# A nanobody interface on a bacterial class IV aminotransferase

The binder covers a mixed surface on a bacterial class IV aminotransferase, where hydrophobic side chains from a helix, a strand and a loop form a patch bordered by polar and charged residues. All structures and binding outcomes here are computational predictions, and none comes from an experiment.

Target sequence: MIAVSPPPPPFADAPRLQLQSYAREAAHLKHVATFGLIHARRAARAAGFDDALFVDSEGRISEGSLWNIGFVKGDDVIWPQAPMLAGVAQALVERGLSDAGMTGRTEPVRVADLALFDGAFLCNSATPACAIAAIGERAFTMAPGLIDRLQRAWASNPVQPL

Starting nanobody (VHH) sequence: QVQLQESGGGLVQAGGSLRLSCTVSGRTGDGDEIGWFRQAAGKGREFVAAMLWSFGLTYHTDSVKGRFTISKDSAKNTMYLQMNSLKPEDTAVYYCAHLKEYRESDDPSDWSNWGQGTQVTVSS

Predicted structure:
């Protein structure tokens, strides 16, 4: 008998993310990274956020959720350098950035650096680009049309197996 | 520019509870941490717990796990250390300190802007 969990609900508004230490949260779940992510999301929601964003012991943003995060400064998209590999949605956005007049790069992003960015967004298989409303108490306001540019970058790839 | 002031110390019997306060003055940045250290007589300063101030992310040393809780009242710009199930080994002067642009350090030399300290004495 196969039990099927319902799909996660879509975000109603731009999500608010809680910072969590992935190394500390994952210490109890060494064998299953997926259980660590579910636990972290539930903790974030219990605290009044929509999802969790992980940081390492050096204060660097490390992607550990079921989505990737990107930061924006001017026409630059900055992907946090993290131990986990970039997802397919991130790769498609990155590949199309030049067609949208943008440039992508991967580098360490520290919590101390968050004030330097104009905006933040997430991407996953269901949503090519979704603006992030806040990380902790730090609000982000995406420039008008920026999400549309990022979605067009994603869509500019000619071979979509959808 | 950050200034810290501790209060709430005192004498308490083993198994008892005490809440320390640290009032934070001055401007803090996104990467700033405020933390608790303690110093027993004749010993160096030992890390207890800290908070990434703007984000509420906390961490603590293993010896206080499950007994101490760190929290913040943003309206009063004050950090609290709730200490439960106190042991004689917890007797120390407790200090709060500031760490700029660094995350998860238990090394006192990384921290600055130390408060004057508050004495906690746990009798057996």
């Amino acid at each position: 008998m196969i039990a099927v969990s319902p799909p996660p609900p879509p975000f109603a508004d731009a999500p608010r993310l809680q910072l969590q230490s992935y190394a500390r949260e994952a210490a109890h779940l060494k064998h299953v990274a997926t259980f660590g992510l579910i636990h972290a999301r539930r903790a974030a929601r219990a605290a009044g956020f929509d999802d969790a964003l992980f940081v390492d012991s050096e204060g660097r943003i490390s992607e550990g959720s079921l989505w990737n995060i990107g930061f924006v400064k001017g026409d630059d998209v900055i992907w946090p350098q993290a131990p986990m590999l970039a997802g397919v949605a991130q790769a498609l956005v990155e590949r199309g950035l030049s067609d949208a007049g943008m440039t992508g790069r991967t580098e360490p992003v520290r919590v101390a650096d968050l004030a330097l960015f104009d905006g933040a967004f997430l991407c996953n298989s269901a949503t090519p680009a979704c603006a992030i409303a806040a990380i902790g108490e730090r609000a982000f306001t995406m420039a008008p049309g920026l999400i549309d540019r990022l979605q067009r970058a994603w869509a500019s790839n000619p071979v979509q197996p959808l | 520019q950050v200034q810290l002031q501790e209060s709430g110390g005192g004498l308490v019997q083993a198994g008892g509870s005490l809440r320390l306060s640290c009032t934070v003055s001055g401007r803090t940045g996104d990467g700033d941490e405020i933390g608790w250290f303690r110093q027993a007589a004749g010993k160096g300063r030992e890390f207890v717990a800290a908070m990434l101030w703007s984000f509420g992310l906390t961490y603590h040393t293993d010896s206080v796990k499950g007994r101490f809780t760190i929290s913040k009242d943003s309206a009063k710009n004050t950090m609290y250390l709730q200490m439960n199930s106190l042991k004689p080994e917890d007797t120390a002067v407790y200090y709060c300190a500031h760490l700029k642009e660094y995350r998860e350090s238990d090394d006192p030399s990384d921290w600055s802007n130390w408060g004057q300290g508050t004495q906690v004495t746990v009798s057996s």

Residues are numbered sequentially along each chain, not by an antibody convention. Each trial modifies the parent, meaning the best design so far, and every substituted position is the binder's.

At the start, binder F55 in CDR2 rests against target L19, V111, L114, I135 and G136. Binder L57 lies against target Q20 and S21, and binder T58 makes a backbone hydrogen bond to target R24. Binder D30 in CDR1 and E104 in CDR3 form salt bridges with target R138 and R24, respectively.

## The hydrophobic patch and its polar border

Trial 1 changes D to G at position 30, F to L at position 55 and E to Q at position 101. The prediction suggests poorer binding to the target. Glycine cannot form the salt bridge to target R138, and leucine offers the hydrophobic patch less surface than phenylalanine. Binder E101, in CDR3, has no consistent contact to lose. The variant cannot be placed reliably on the target, and the three effects cannot be separated.

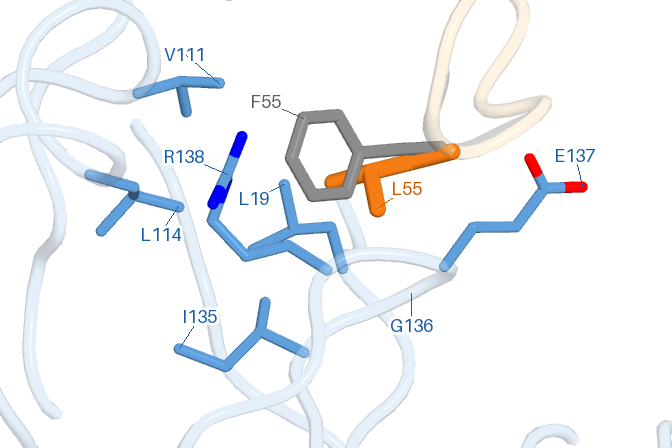
F to L at position 55, overlaid on the parent's pose, with the old side chain gray, the new one orange and target residues, including L19, V111 and L114, blue. The close-ups each come from a single predicted structure, whose polar contacts are dashed; only those that persist from model to model count as bonds in the text.

Trial 2 changes E to Y at position 104, which in this model appears to leave the binder worse at binding. The glutamate pairs with target R24, hydrogen-bonds to target S21 and lies against target S57. A bulky, neutral ring plausibly suits this polar site less well, although no dependable pose shows where it goes.

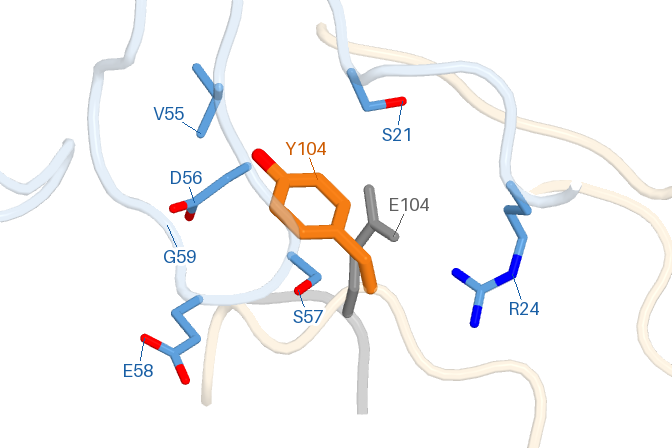
E to Y at position 104, with target S21, R24 and S57.

Trial 3 combines D to L at position 30, S to G at position 54 and F to L at position 55, and the predicted call is worse. Binder S54 only grazes target E137, so the more obvious losses are the charge facing target R138 and the ring on the patch. The variant's placement is uncertain, and no single substitution can be blamed.

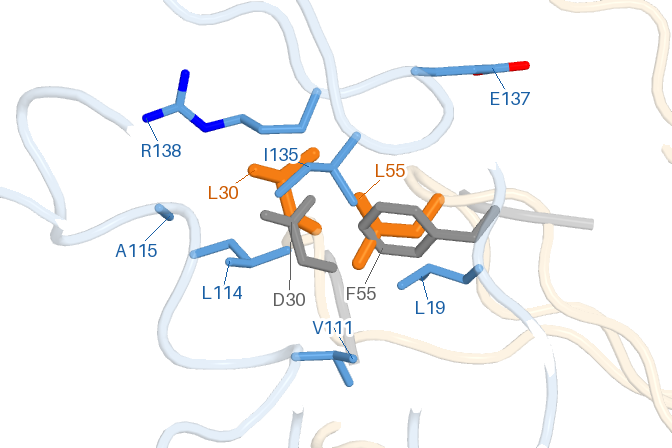
F to L at position 55 and D to L at position 30, with target V111, L114, A115 and R138.

Trial 4 changes F to H at position 55, Y to D at position 59 and R to Y at position 103. With these, predicted binding comes out weaker than for the parent. Binder Y59 only brushes target R24, as binder R103 does target S57 and E58. The smaller, more polar histidine may suit the patch poorly, but its contacts are unresolved and its effect is not isolated.

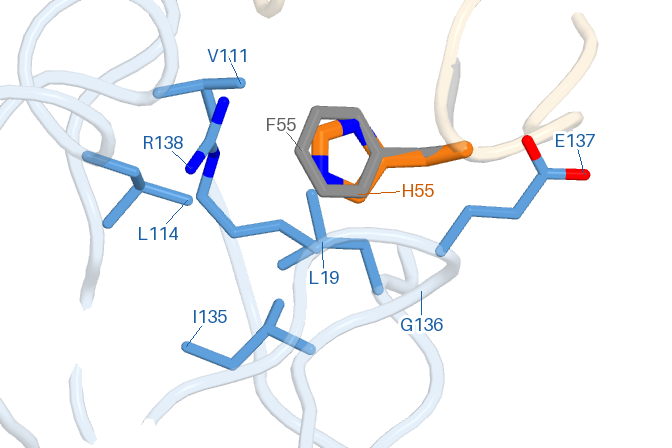
F to H at position 55, overlaid on the parent's pose, with target L19, V111, L114 and I135.

Trial 5 changes S to H at position 54, F to Y at position 55 and Y to R at position 102. Compared with the parent, this produces looser modelled binding and no settled pose. In the parent, binder S54 and Y102 make only glancing contact with target E137 and E58, respectively. Tyrosine at position 55 keeps the ring but adds a hydroxyl that could be costly to bury, one possible cause among the three.

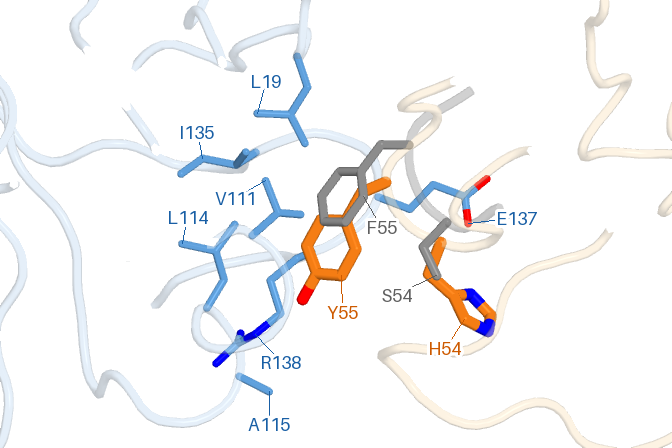
F to Y at position 55 and S to H at position 54, with target V111, L114, I135 and E137.

Trial 6 changes L to I at position 57, Y to F at position 102 and E to S at position 104. In this variant, predicted recognition of the target is poorer than in the parent. Serine cannot keep the salt bridge to target R24, isoleucine alters the shape presented to target Q20 and S21, and phenylalanine lacks tyrosine's hydroxyl. Without a reliable pose, any of these might contribute.

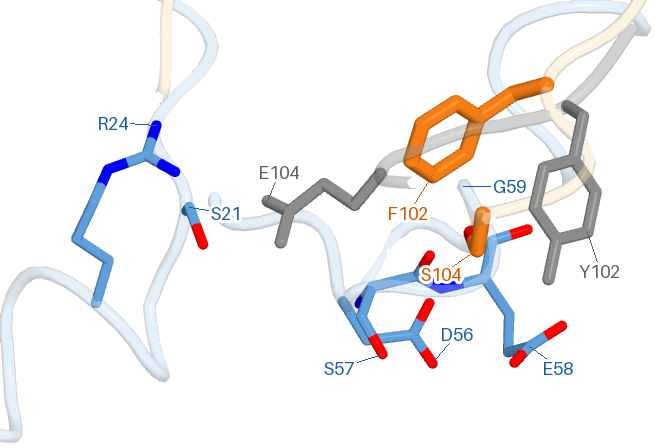
Y to F at position 102 and E to S at position 104, overlaid on the parent's pose, with target S21, R24, S57 and E58.

Trial 7 changes only F to R at position 55, and the calculation suggests poorer binding. Where phenylalanine covers target L19, V111, L114 and I135, the arginine variant finds no clear placement. A flexible, charged side chain is probably a poor match for these nonpolar neighbours.

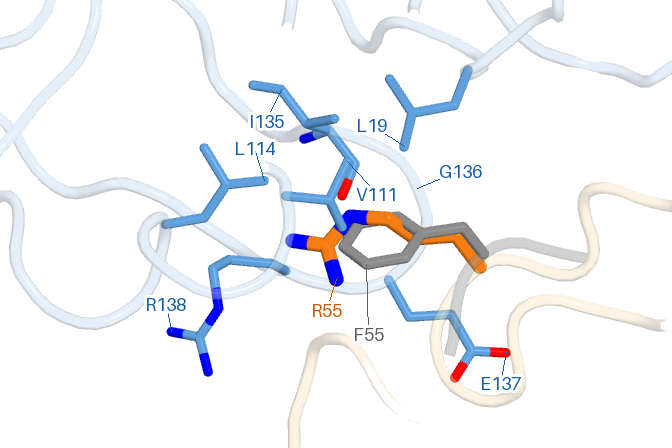
F to R at position 55, overlaid on the parent's pose, with target L19, V111, L114 and I135.

Trial 8 changes R to I at position 103, which appears to leave the modelled binder worse at binding and without a definite pose. The arginine only skims target S57 and E58, so direct contacts explain little. Lost attraction to this acidic target loop, or an altered CDR3 shape, may be involved.

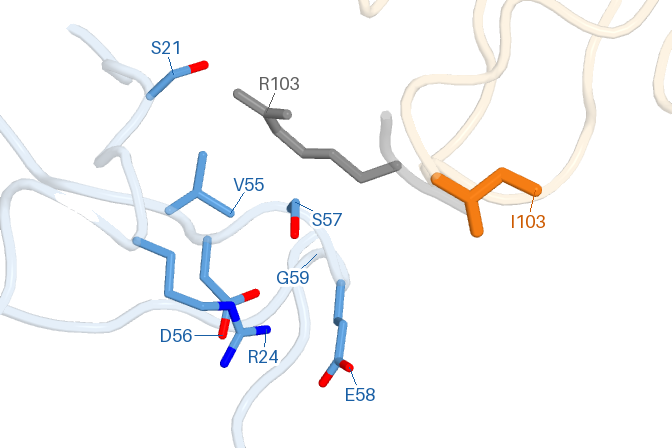
R to I at position 103, with target D56, S57 and E58.

Trial 9 changes F to N at position 55, and the computed call is worse. A small polar amide replaces the ring on the hydrophobic patch, and the variant's contacts cannot be assigned. Together with the arginine result, this implies that the site favors a large nonpolar side chain. The starting design is still the parent.

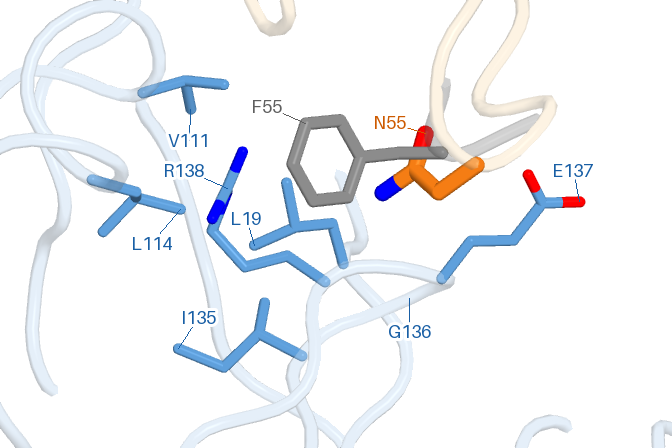
F to N at position 55, overlaid on the parent's pose, with target L19, V111, L114 and I135.

## The helix and the neighbouring loops

Trial 10 changes D to L at position 30 alone. With this substitution, predicted binding comes out stronger than for the parent. The aspartate touches target V111 and pairs with target R138, whereas leucine lies against target L114, A115 and R138. Nonpolar contact with the helix apparently outweighs the salt bridge. Elsewhere, binder Y102 gains a backbone hydrogen bond to target R110, and binder R103 settles against target E58. The substitution is carried forward, and its result suggests that the loss in trial 3 involves the accompanying changes.

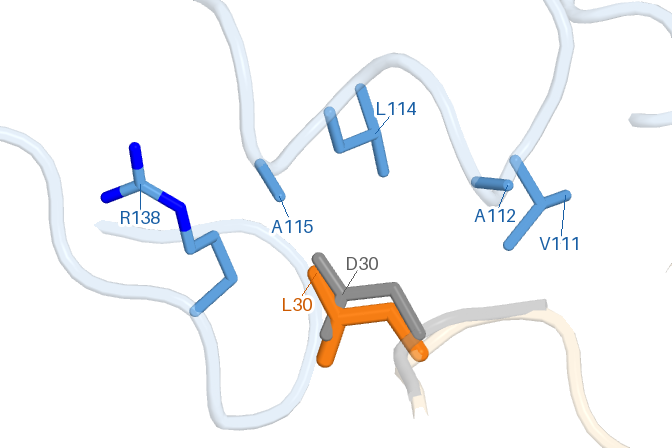
D to L at position 30, with target V111, L114, A115 and R138.

Trial 11 changes L to W at position 57, Y to F at position 102 and R to T at position 103. Against the new parent, this produces far looser predicted binding and no trustworthy pose. Tryptophan may crowd target Q20 and S21. In the parent, binder Y102 contacts target V55, G59 and R110, while binder R103 meets target E58 close to the like charge of target R110. Threonine removes that possible repulsion, but also any attraction to the glutamate. The individual effects are unknown.

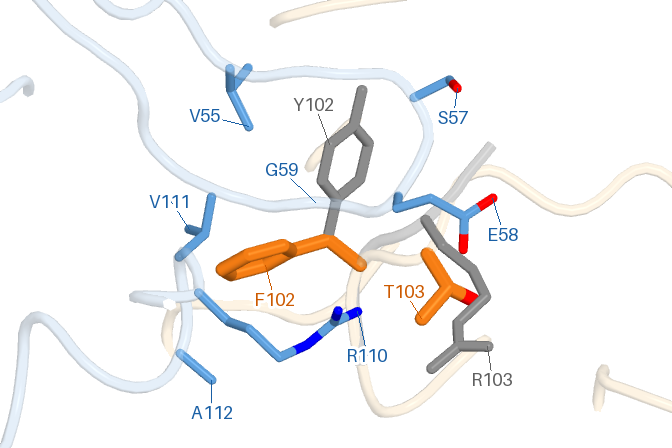
Y to F at position 102 and R to T at position 103, overlaid on the parent's pose, with target V55, E58, G59 and R110.

Trial 12 changes D to S at position 32, in CDR1. In this variant, computed recognition is poorer than in the parent. The aspartate has no persistent partner on the target and the variant has no secure placement, so the contacts do not explain the result.

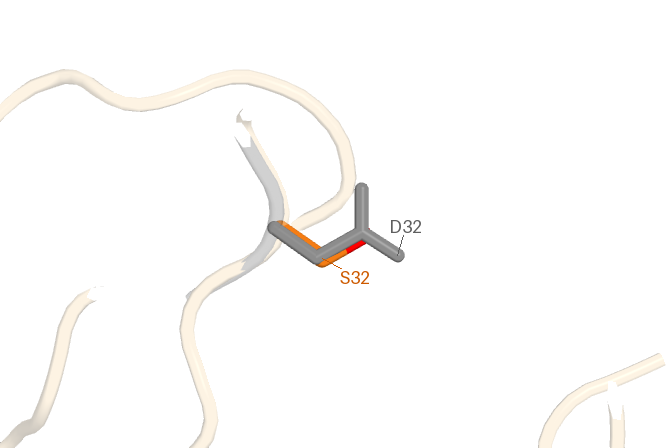
D to S at position 32, with no target residue near enough to draw.

Trial 13 combines D to S at position 32, W to L at position 53 and Y to R at position 59. The prediction suggests better binding. Positions 32 and 59 have no stable target contact before or after, while position 53 goes from none to a light touch on target E137. The larger changes are indirect: binder S54 gains a backbone-to-backbone hydrogen bond with target E137, binder framework residue K72 forms a salt bridge with the same glutamate, and binder Y102 loses its hydrogen bond to target R110.

The smaller residue at position 53 may let CDR2 settle differently, but no variant tests it alone. All three substitutions are kept, including the serine that is unfavorable by itself.

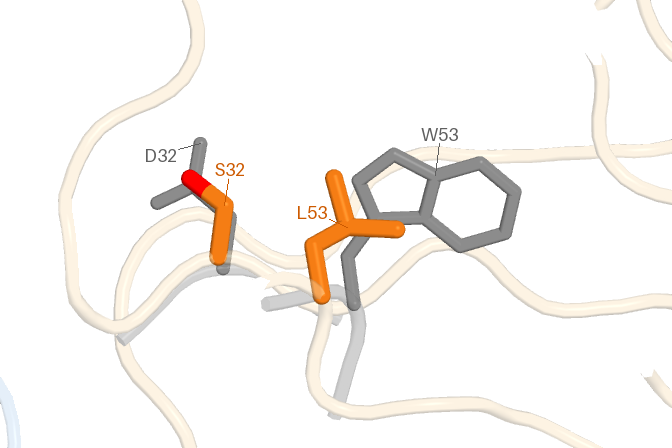
W to L at position 53 and D to S at position 32, with no target residue near enough to draw.

## Backbone contacts of CDR2 and CDR3

Trial 14 changes L to W at position 53, S to D at position 54 and F to I at position 55. In this model, the binder appears far worse at binding, and its position is unresolved. Aspartate brings a negative charge to the position that hydrogen-bonds with acidic target E137, isoleucine removes the flat ring from the patch, and the bulky tryptophan returns. Charge repulsion and poorer fit are both plausible.

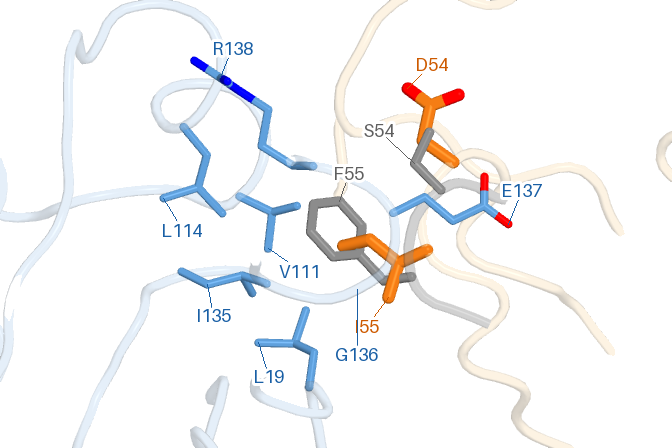
F to I at position 55 and S to D at position 54, overlaid on the parent's pose, with target V111, L114, I135 and E137.

Trial 15 changes E to I at position 104, and the predicted call is far worse. Both residues lie against target S57 and share a backbone-to-backbone hydrogen bond with it, and this parent no longer shows the salt bridge to target R24. The contacts therefore do not account for the drop, although a branched, nonpolar side chain may be ill suited to these polar surroundings.

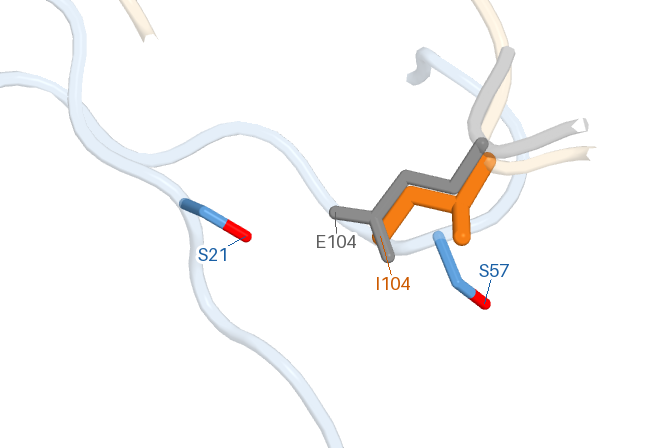
E to I at position 104, with target S21 and S57.

Trial 16 changes E to T at position 33, S to G at position 54 and E to D at position 101. With these, modelled binding comes out stronger than for the parent. Position 33, in CDR1, still has no regular target contact, glycine preserves the backbone hydrogen bond with target E137, and position 101 still only grazes target R110 and A112. Binder Y102 regains its backbone hydrogen bond to target R110, perhaps through a loop adjustment that cannot be assigned to one substitution. All three are kept.

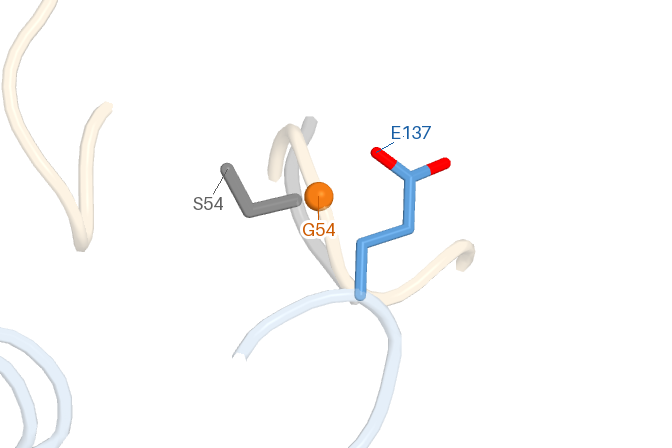
S to G at position 54, with target E137.

## The whole interface

The best design overall comes from trial 16: QVQLQESGGGLVQAGGSLRLSCTVSGRTGLGSTIGWFRQAAGKGREFVAAMLLGFGLTRHTDSVKGRFTISKDSAKNTMYLQMNSLKPEDTAVYYCAHLKDYRESDDPSDWSNWGQGTQVTVSS

It differs from the start by carrying L30, S32, T33, L53, G54, R59 and D101. Its predicted binding is far better than that of the starting design, and its interface is modelled with moderate confidence.

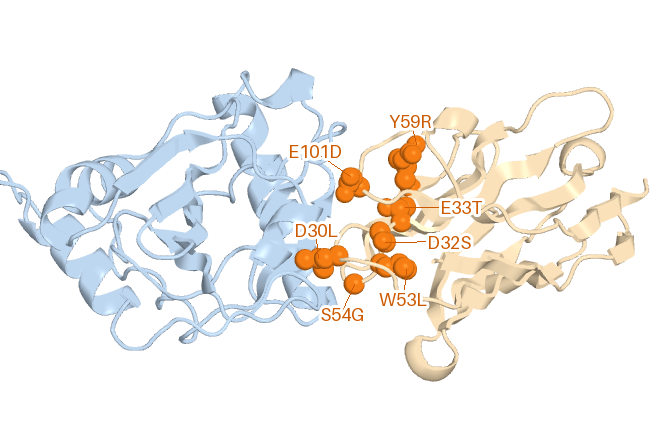
The final complex, with the target pale blue, the binder pale orange and side chains that differ from the start as orange spheres.

The predictions favor phenylalanine at binder position 55, covering target L19, V111, L114 and I135, and leucine over aspartate at position 30, against target L114, A115 and R138. Binder L52 and L57 add contacts with target V111 and Q20, respectively. Target E137 is engaged by the backbone of a small, neutral residue at position 54 and by the positive charge of binder K72. In CDR3, the predictions favor keeping Y102 against target V55, G59, R110 and V111, R103 against target E58, and E104 against target S57.

The clearest changes to avoid are arginine or asparagine at position 55, isoleucine at position 103, and tyrosine or isoleucine at position 104. Other replacements at position 55, even aromatic or hydrophobic ones, and those at positions 57 and 102 also accompany weaker predicted binding, but are tested only in combination.